# Mutating a nanobody against a GIY-YIG domain

The target, a GIY-YIG catalytic domain protein from Neisseria shayeganii: MAEAANQWCVYLIRCADDTFYCGISNRPALRWAAHCAGQAARYTRSRGVKEMRLLSVGLSRSAAGREEWRIKQLNRQQKQLLWAAVVETDRIWRQEA

The starting nanobody: QVQLQESGGGSVQPGGSLTLSCAASGYTGSIEAIGWFRQAPGKENEGVAAIRRSDGSTTYADSVKGRFTISRDNAKDTVYLRMNSLKPEDTAIYYCASVSFDRGTGTFAFYWGQGTQVTVSS

Backbone model:
């Protein structure tokens, strides 16, 4: 079966040093577990992680990639404001893992 | 077109109070959060306070916690920053900023005001 065309999310991780990492995934609970284990990205492994929030869900892979690229262009203040804007959705994606 | 308009800046003695306002208009989507940033001469722009639209939760910089209060007028898309116990270190240009989300495109848009000067000196 083709990958579900609209199952991708864009996520933001608050690192232990209060910097932010942006990524995409179609299995966010597994991706979060990998970040927590230091097995997902050098950036988050070296800095540690505190929390992940989903910015967008239900995207195609290409739409998620485009949004990820836009988020990575944001400065620190824009990411801080974006983080404040997004409610924690931990229960939804963690329960569905 | 989105506009953010700050007001309420001015000069005050140490220990004094000011209330800043940020009026938001011209949105085609929904405002997700509004916050305040400040830039003192020779310093990096720093976040001061923010309020989330969906549940009204607030965040504050450690340097202002207990002295500043952010609040929202639900009817007007206006956000206030009440600043008490002001110190010379609070002297800065204060900027209102917002983020909006367009559910149709899945994108965030950011807007900044022009800034309002706050000066705390004897």
């Amino acid at each position: 079966m083709a990958e579900a065309a609209n199952q991708w999310c864009v996520y933001l991780i608050r690192c232990a040093d209060d910097t932010f990492y942006c990524g995409i995934s179609n299995r966010p609970a597994l991706r979060w577990a990998a970040h927590c284990a230091g097995q997902a990205a050098r950036y988050t492994r070296s800095r540690g992680v505190k929390e992940m929030r989903l910015l967008s869900v239900g995207l195609s892979r290409s739409a998620a990639g485009r949004e990820e690229w836009r988020i990575k262009q944001l400065n620190r203040q824009q990411k801080q404001l974006l983080w404040a804007a997004v409610v924690e959705t931990d229960r939804i994606w963690r329960q569905e893992a | 077109q989105v506009q953010l308009q700050e007001s309420g800046g001015g000069s005050v003695q140490p220990g004094g109070s000011l209330t800043l306002s940020c009026a938001a208009s011209g949105y085609t989507g929904s405002i997700e959060a509004i916050g305040w940033f400040r830039q003192a001469p020779g310093k990096e722009n720093e976040g001061v306070a923010a309020i989330r639209r969906s549940d009204g939760s607030t965040t504050y910089a450690d340097s202002v916690k207990g002295r500043f209060t952010i609040s929202r007028d639900n009817a007007k898309d206006t956000v206030y920053l009440r600043m008490n116990s002001l110190k010379p270190e609070d002297t800065a240009i204060y900027y209102c900023a917002s983020v909006s989300f367009d559910r149709g495109t899945g994108t965030f848009a950011f807007y900044w005001g022009q800034g309002t000067q706050v000066t705390v000196s004897s």

The site is largely helical. The binder's CDR3 covers target R70, L74, Q78, L81 and L82, its framework meets Q77, and CDR1 and CDR2 reach the stretch from A84 to V87. Numbering is sequential along each chain, with no antibody scheme.

None of these binders has been made or assayed, so every structure and outcome is computed. Each variant is compared with the working design, the best so far. Mutations always refer to the binder.

## F108V and F110Y

Q: What do F108V and F110Y do together in CDR3?

A: Predicted affinity is lower. Originally, F108 touches target L82, while F110 lies against L74, Q78 and L82. The variant has no reliable pose, so neither the lost ring nor the added hydroxyl can be singled out.

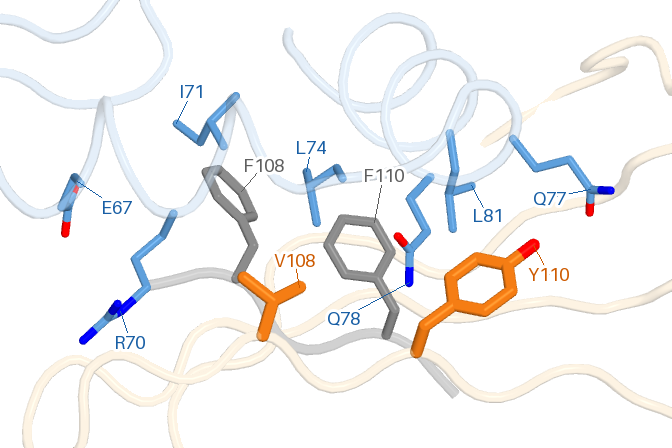
F108V and F110Y near target R70, L74 and Q78, with old side chains gray, new ones orange and target residues blue. Dashes in these pictures mark polar contacts in a single prediction; the discussion ignores those that don't recur across predictions.

## G29S and F101Q

Q: How does G29S in CDR1 fare alongside F101Q in CDR3?

A: Predicted affinity is higher, and the pair enters the working design. Neither original residue holds a steady contact. Afterwards S29 still has none and Q101 only grazes target E67, which leaves the gain unexplained.

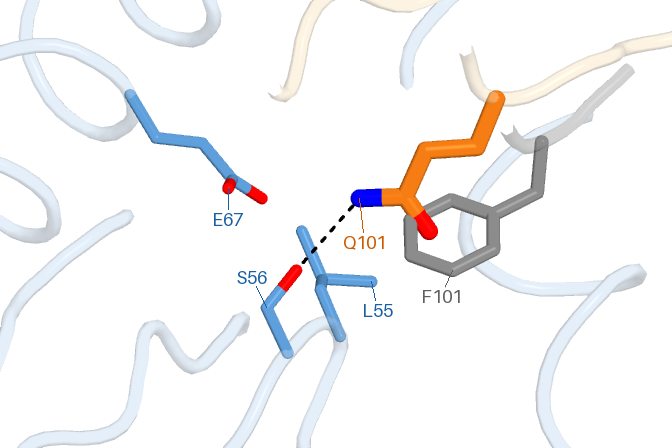
F101Q beside target L55, S56 and E67.

## G35W and R52V

Q: What happens with G35W in CDR1 and R52V in CDR2?

A: The variant has much lower predicted affinity. Beforehand, G35 brushes target L81 and R52 rests on A85. Afterwards no dependable pose emerges. Tryptophan may crowd the space glycine leaves, though both mutations could contribute.

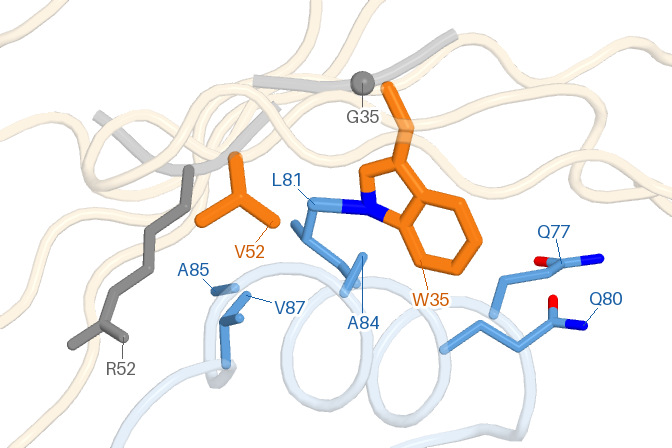
G35W and R52V near target L81, A84 and A85.

## R52V

Q: And R52V by itself?

A: Predicted affinity is lower. Arginine leans on target A85, whereas valine hardly reaches A84, and binder F110 loses L81. Valine seems too short here. The milder drop suggests that G35W added harm in the previous variant.

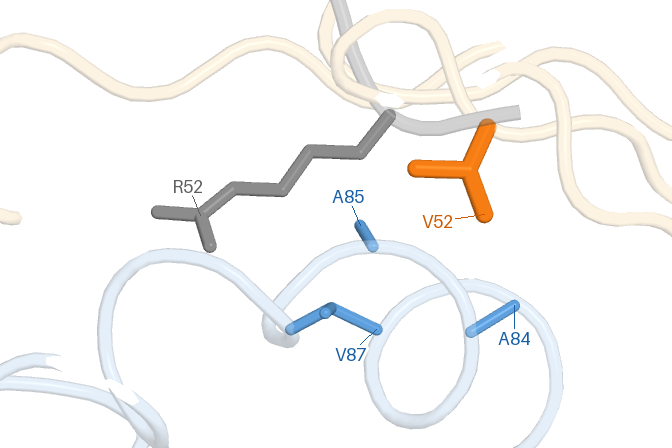
R52V beside target A84, A85 and V87.

## A97Y and S98R

Q: What follows from A97Y and S98R at the base of CDR3?

A: Predicted affinity ends up far lower. Both small residues skim target L81, and their replacements yield no trustworthy pose. Bulk or charge may be awkward beside this leucine, but the mutations cannot be separated.

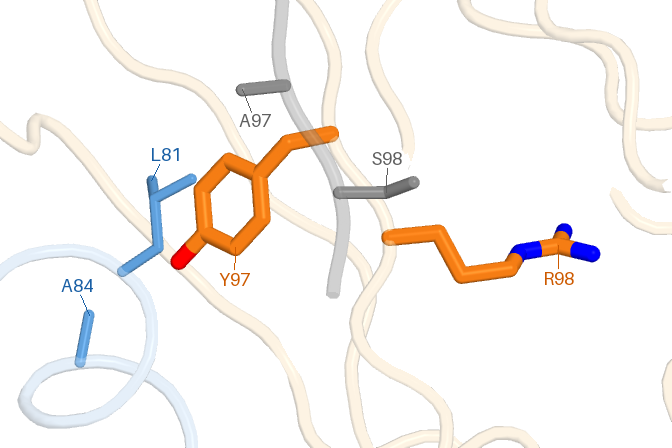
A97Y and S98R near target L81 and A84.

## F110A

Q: How does F110A compare?

A: It is much lower in predicted affinity. The ring spans target L74, Q78, L81 and L82, and with alanine the model cannot settle on a pose. A methyl group presumably covers too little of this mostly hydrophobic patch.

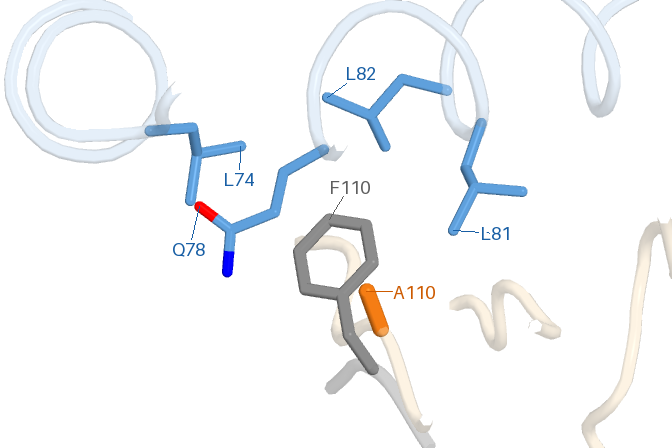
F110A among target L74, Q78, L81 and L82.

## F108L

Q: What does F108L change?

A: Predicted affinity comes out lower. Phenylalanine contacts target E67, I71 and L82. Leucine keeps L82 but trades the others for R70. It is still hydrophobic, so the missing property may be the ring's broad face.

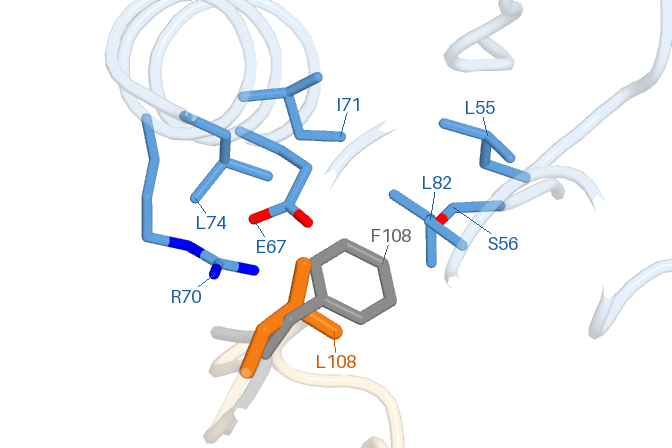
F108L near target E67, R70, I71 and L82.

## E32R

Q: What comes of reversing a CDR1 charge with E32R?

A: Predicted affinity is higher, and the working design takes on R32. Either side chain only grazes target A85, but binder R52 gains hydrogen bonds to the backbone of A84 and V86, despite approaching the like-charged target R53. The benefit may therefore be indirect.

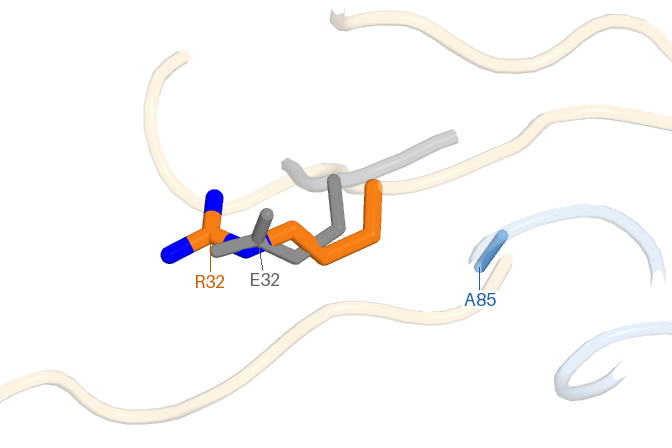
E32R beside target A85.

## F110P

Q: What is the effect of F110P?

A: Far lower predicted affinity results. Proline retains target Q78 but gives up L74, L81 and L82, and the pose shifts. Binder V99 picks up L82 and F108 trades I71 for L55 and E67, while R52 loses V86. The new contacts apparently cannot replace the aromatic ring.

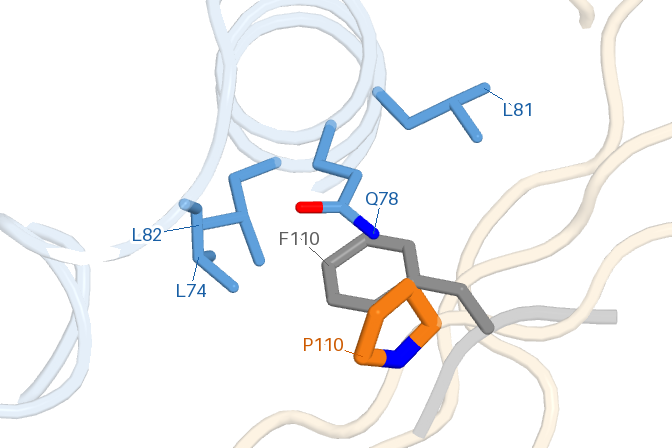
F110P among target L74, Q78, L81 and L82.

## G35S

Q: Where does G35S leave the design?

A: Predicted affinity is essentially unchanged, so G35 stays. Serine sits more firmly against target L81 than glycine, and binder A97 also closes on that leucine. A small side chain seems to fit, with no evident reward.

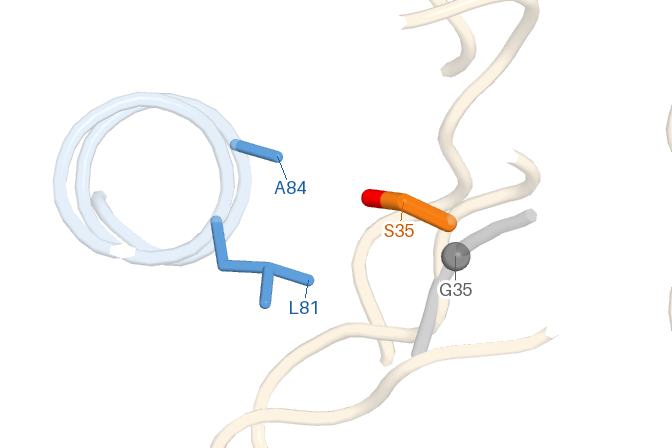
G35S near target L81 and A84.

## F110V

Q: How does F110V perform?

A: Predicted affinity is much lower. Valine leaves the target leucines uncovered and scarcely meets Q78. Binder V99 and F108 rearrange as they did with proline, while A33 loses target A84 and R52 loses V86. Hydrophobicity without reach appears insufficient.

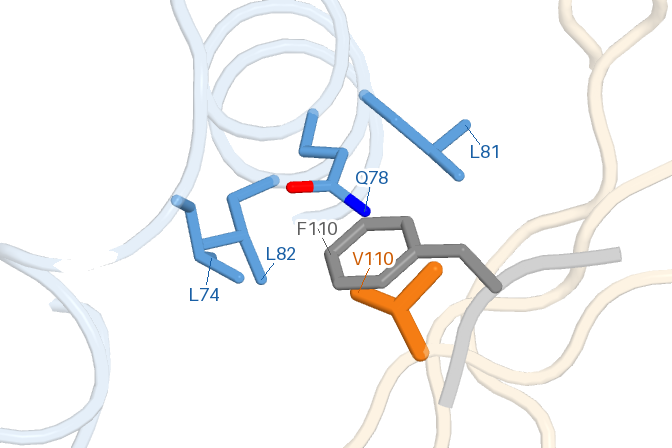
F110V among target L74, Q78, L81 and L82.

## F108V

Q: What about F108V alone?

A: This variant is far lower in predicted affinity. Valine holds target L82 but loses I71, and binder A33 and R52 slip off A84 and V86, respectively. Shrinking this side chain seems to loosen the neighbouring loops too.

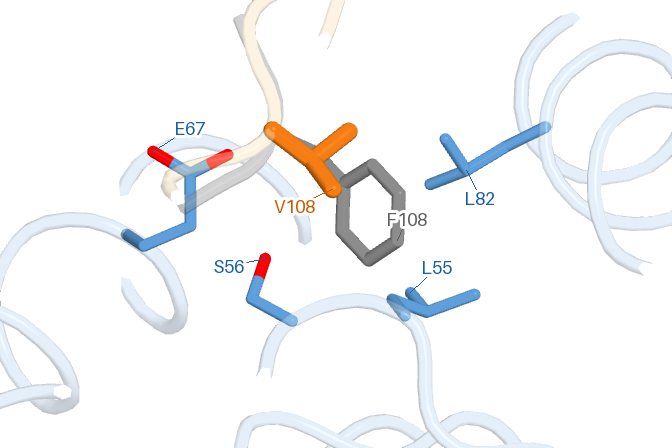
F108V near target L55, E67 and L82, with the old binder overlaid on the new pose.

## A97N and F108M

Q: What do A97N and F108M give in combination?

A: They give much lower predicted affinity. A97 had been brushing target L81, with F108 against I71 and L82, and now no credible pose is found. A polar group beside leucine, the loss of the ring, or both could be responsible.

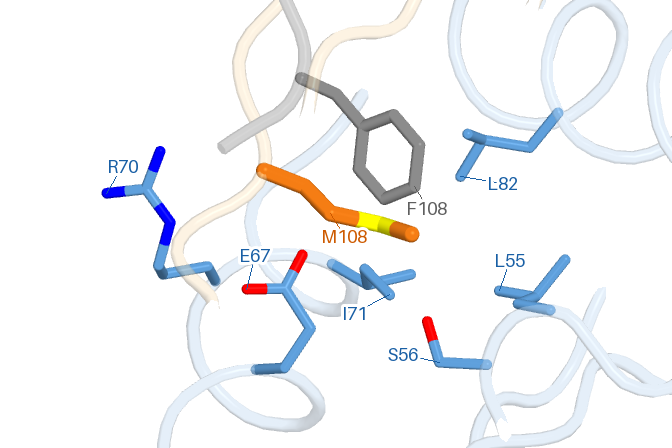
F108M near target E67, I71 and L82.

## F108W

Q: How does the site respond to F108W?

A: Predicted affinity is higher, and W108 joins the working design. Where phenylalanine touched target I71 and L82, tryptophan covers L55, L82, A85 and V86. It hydrogen-bonds to S56 and the L55 backbone, while its own backbone bonds to E67 and R70.

Binder Q101 now also bonds to target L55 and S56, and G106 to S56. A larger ring with a hydrogen-bond donor plausibly ties the target's strand and helices together, outweighing contacts lost by binder A33, R52 and W112.

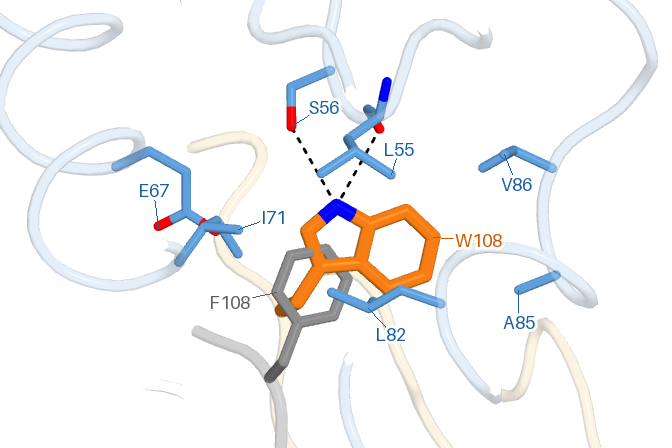
F108W among target L55, S56, E67, L82 and V86.

## R32L and W108F

Q: What happens when R32L accompanies W108F?

A: Predicted affinity is lower. L32 sits against target A85, which arginine only skimmed, and binder W112 regains Q77. However, F108 retreats to I71 and L82, and the hydrogen bonds to L55 and S56 vanish. Losing tryptophan is a likely cause, though the share due to R32L is unknown.

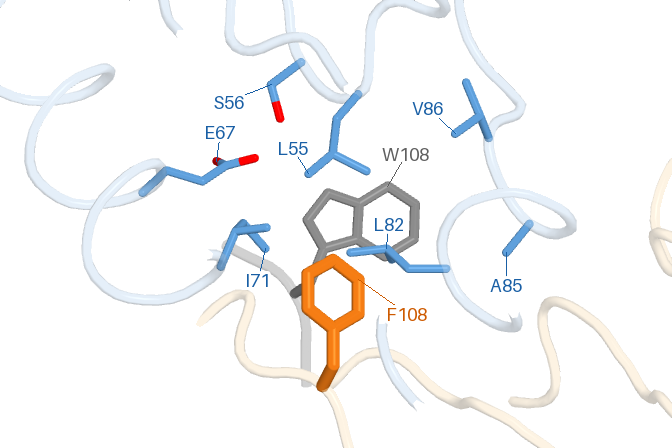
W108F near target L55, S56, I71 and L82.

## R52Y

Q: How does R52Y turn out?

A: Predicted affinity is far lower. Despite nearby target R53 and R91, arginine forms a salt bridge with E88, bonds to the A84 and V86 backbone, and rests on A85 and V87. Tyrosine only lies against L81 and A84. Binder Q101 also loses S56, and F110 loses L81. Arginine's reach and charged tip appear hard to replace.

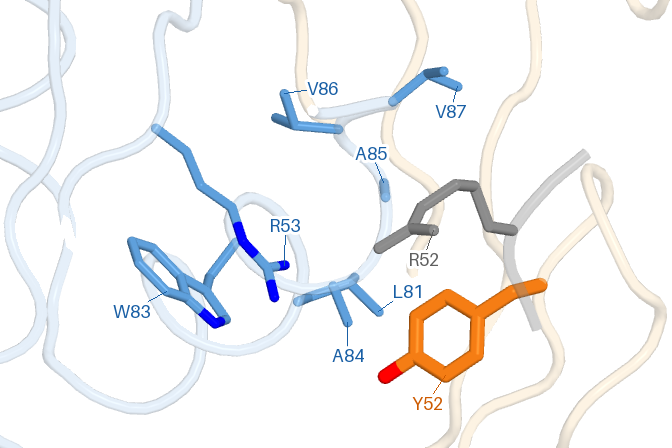
R52Y near target L81, A84, V86 and V87.

## What this target wants

The best design carries G29S, E32R, F101Q and F108W. Its modelled interface is confident, and its predicted affinity is much higher than the start's.

Its sequence: QVQLQESGGGSVQPGGSLTLSCAASGYTSSIRAIGWFRQAPGKENEGVAAIRRSDGSTTYADSVKGRFTISRDNAKDTVYLRMNSLKPEDTAIYYCASVSQDRGTGTWAFYWGQGTQVTVSS

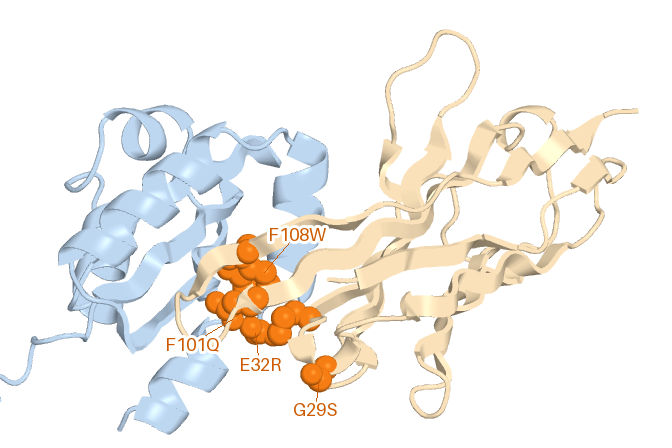
The final complex, with the target pale blue, the binder pale orange and the mutated side chains as orange spheres.

The predictions favor large aromatics in CDR3: phenylalanine at binder position 110 over target L74, L81 and L82, and tryptophan at 108 reaching L55 and S56. Binder Q101 adds hydrogen bonds to that strand, though it was never tried alone.

They also favor arginine at binder position 52, facing target E88 and nearby backbone, and arginine over glutamate at 32. Binder D55 pairs with target R91 but was never varied.

Avoid smaller, nonaromatic side chains at 108 and 110, and valine or tyrosine at 52. Keeping binder positions 35, 97 and 98 small beside target L81 looks prudent, although bulky replacements there were tried only in pairs.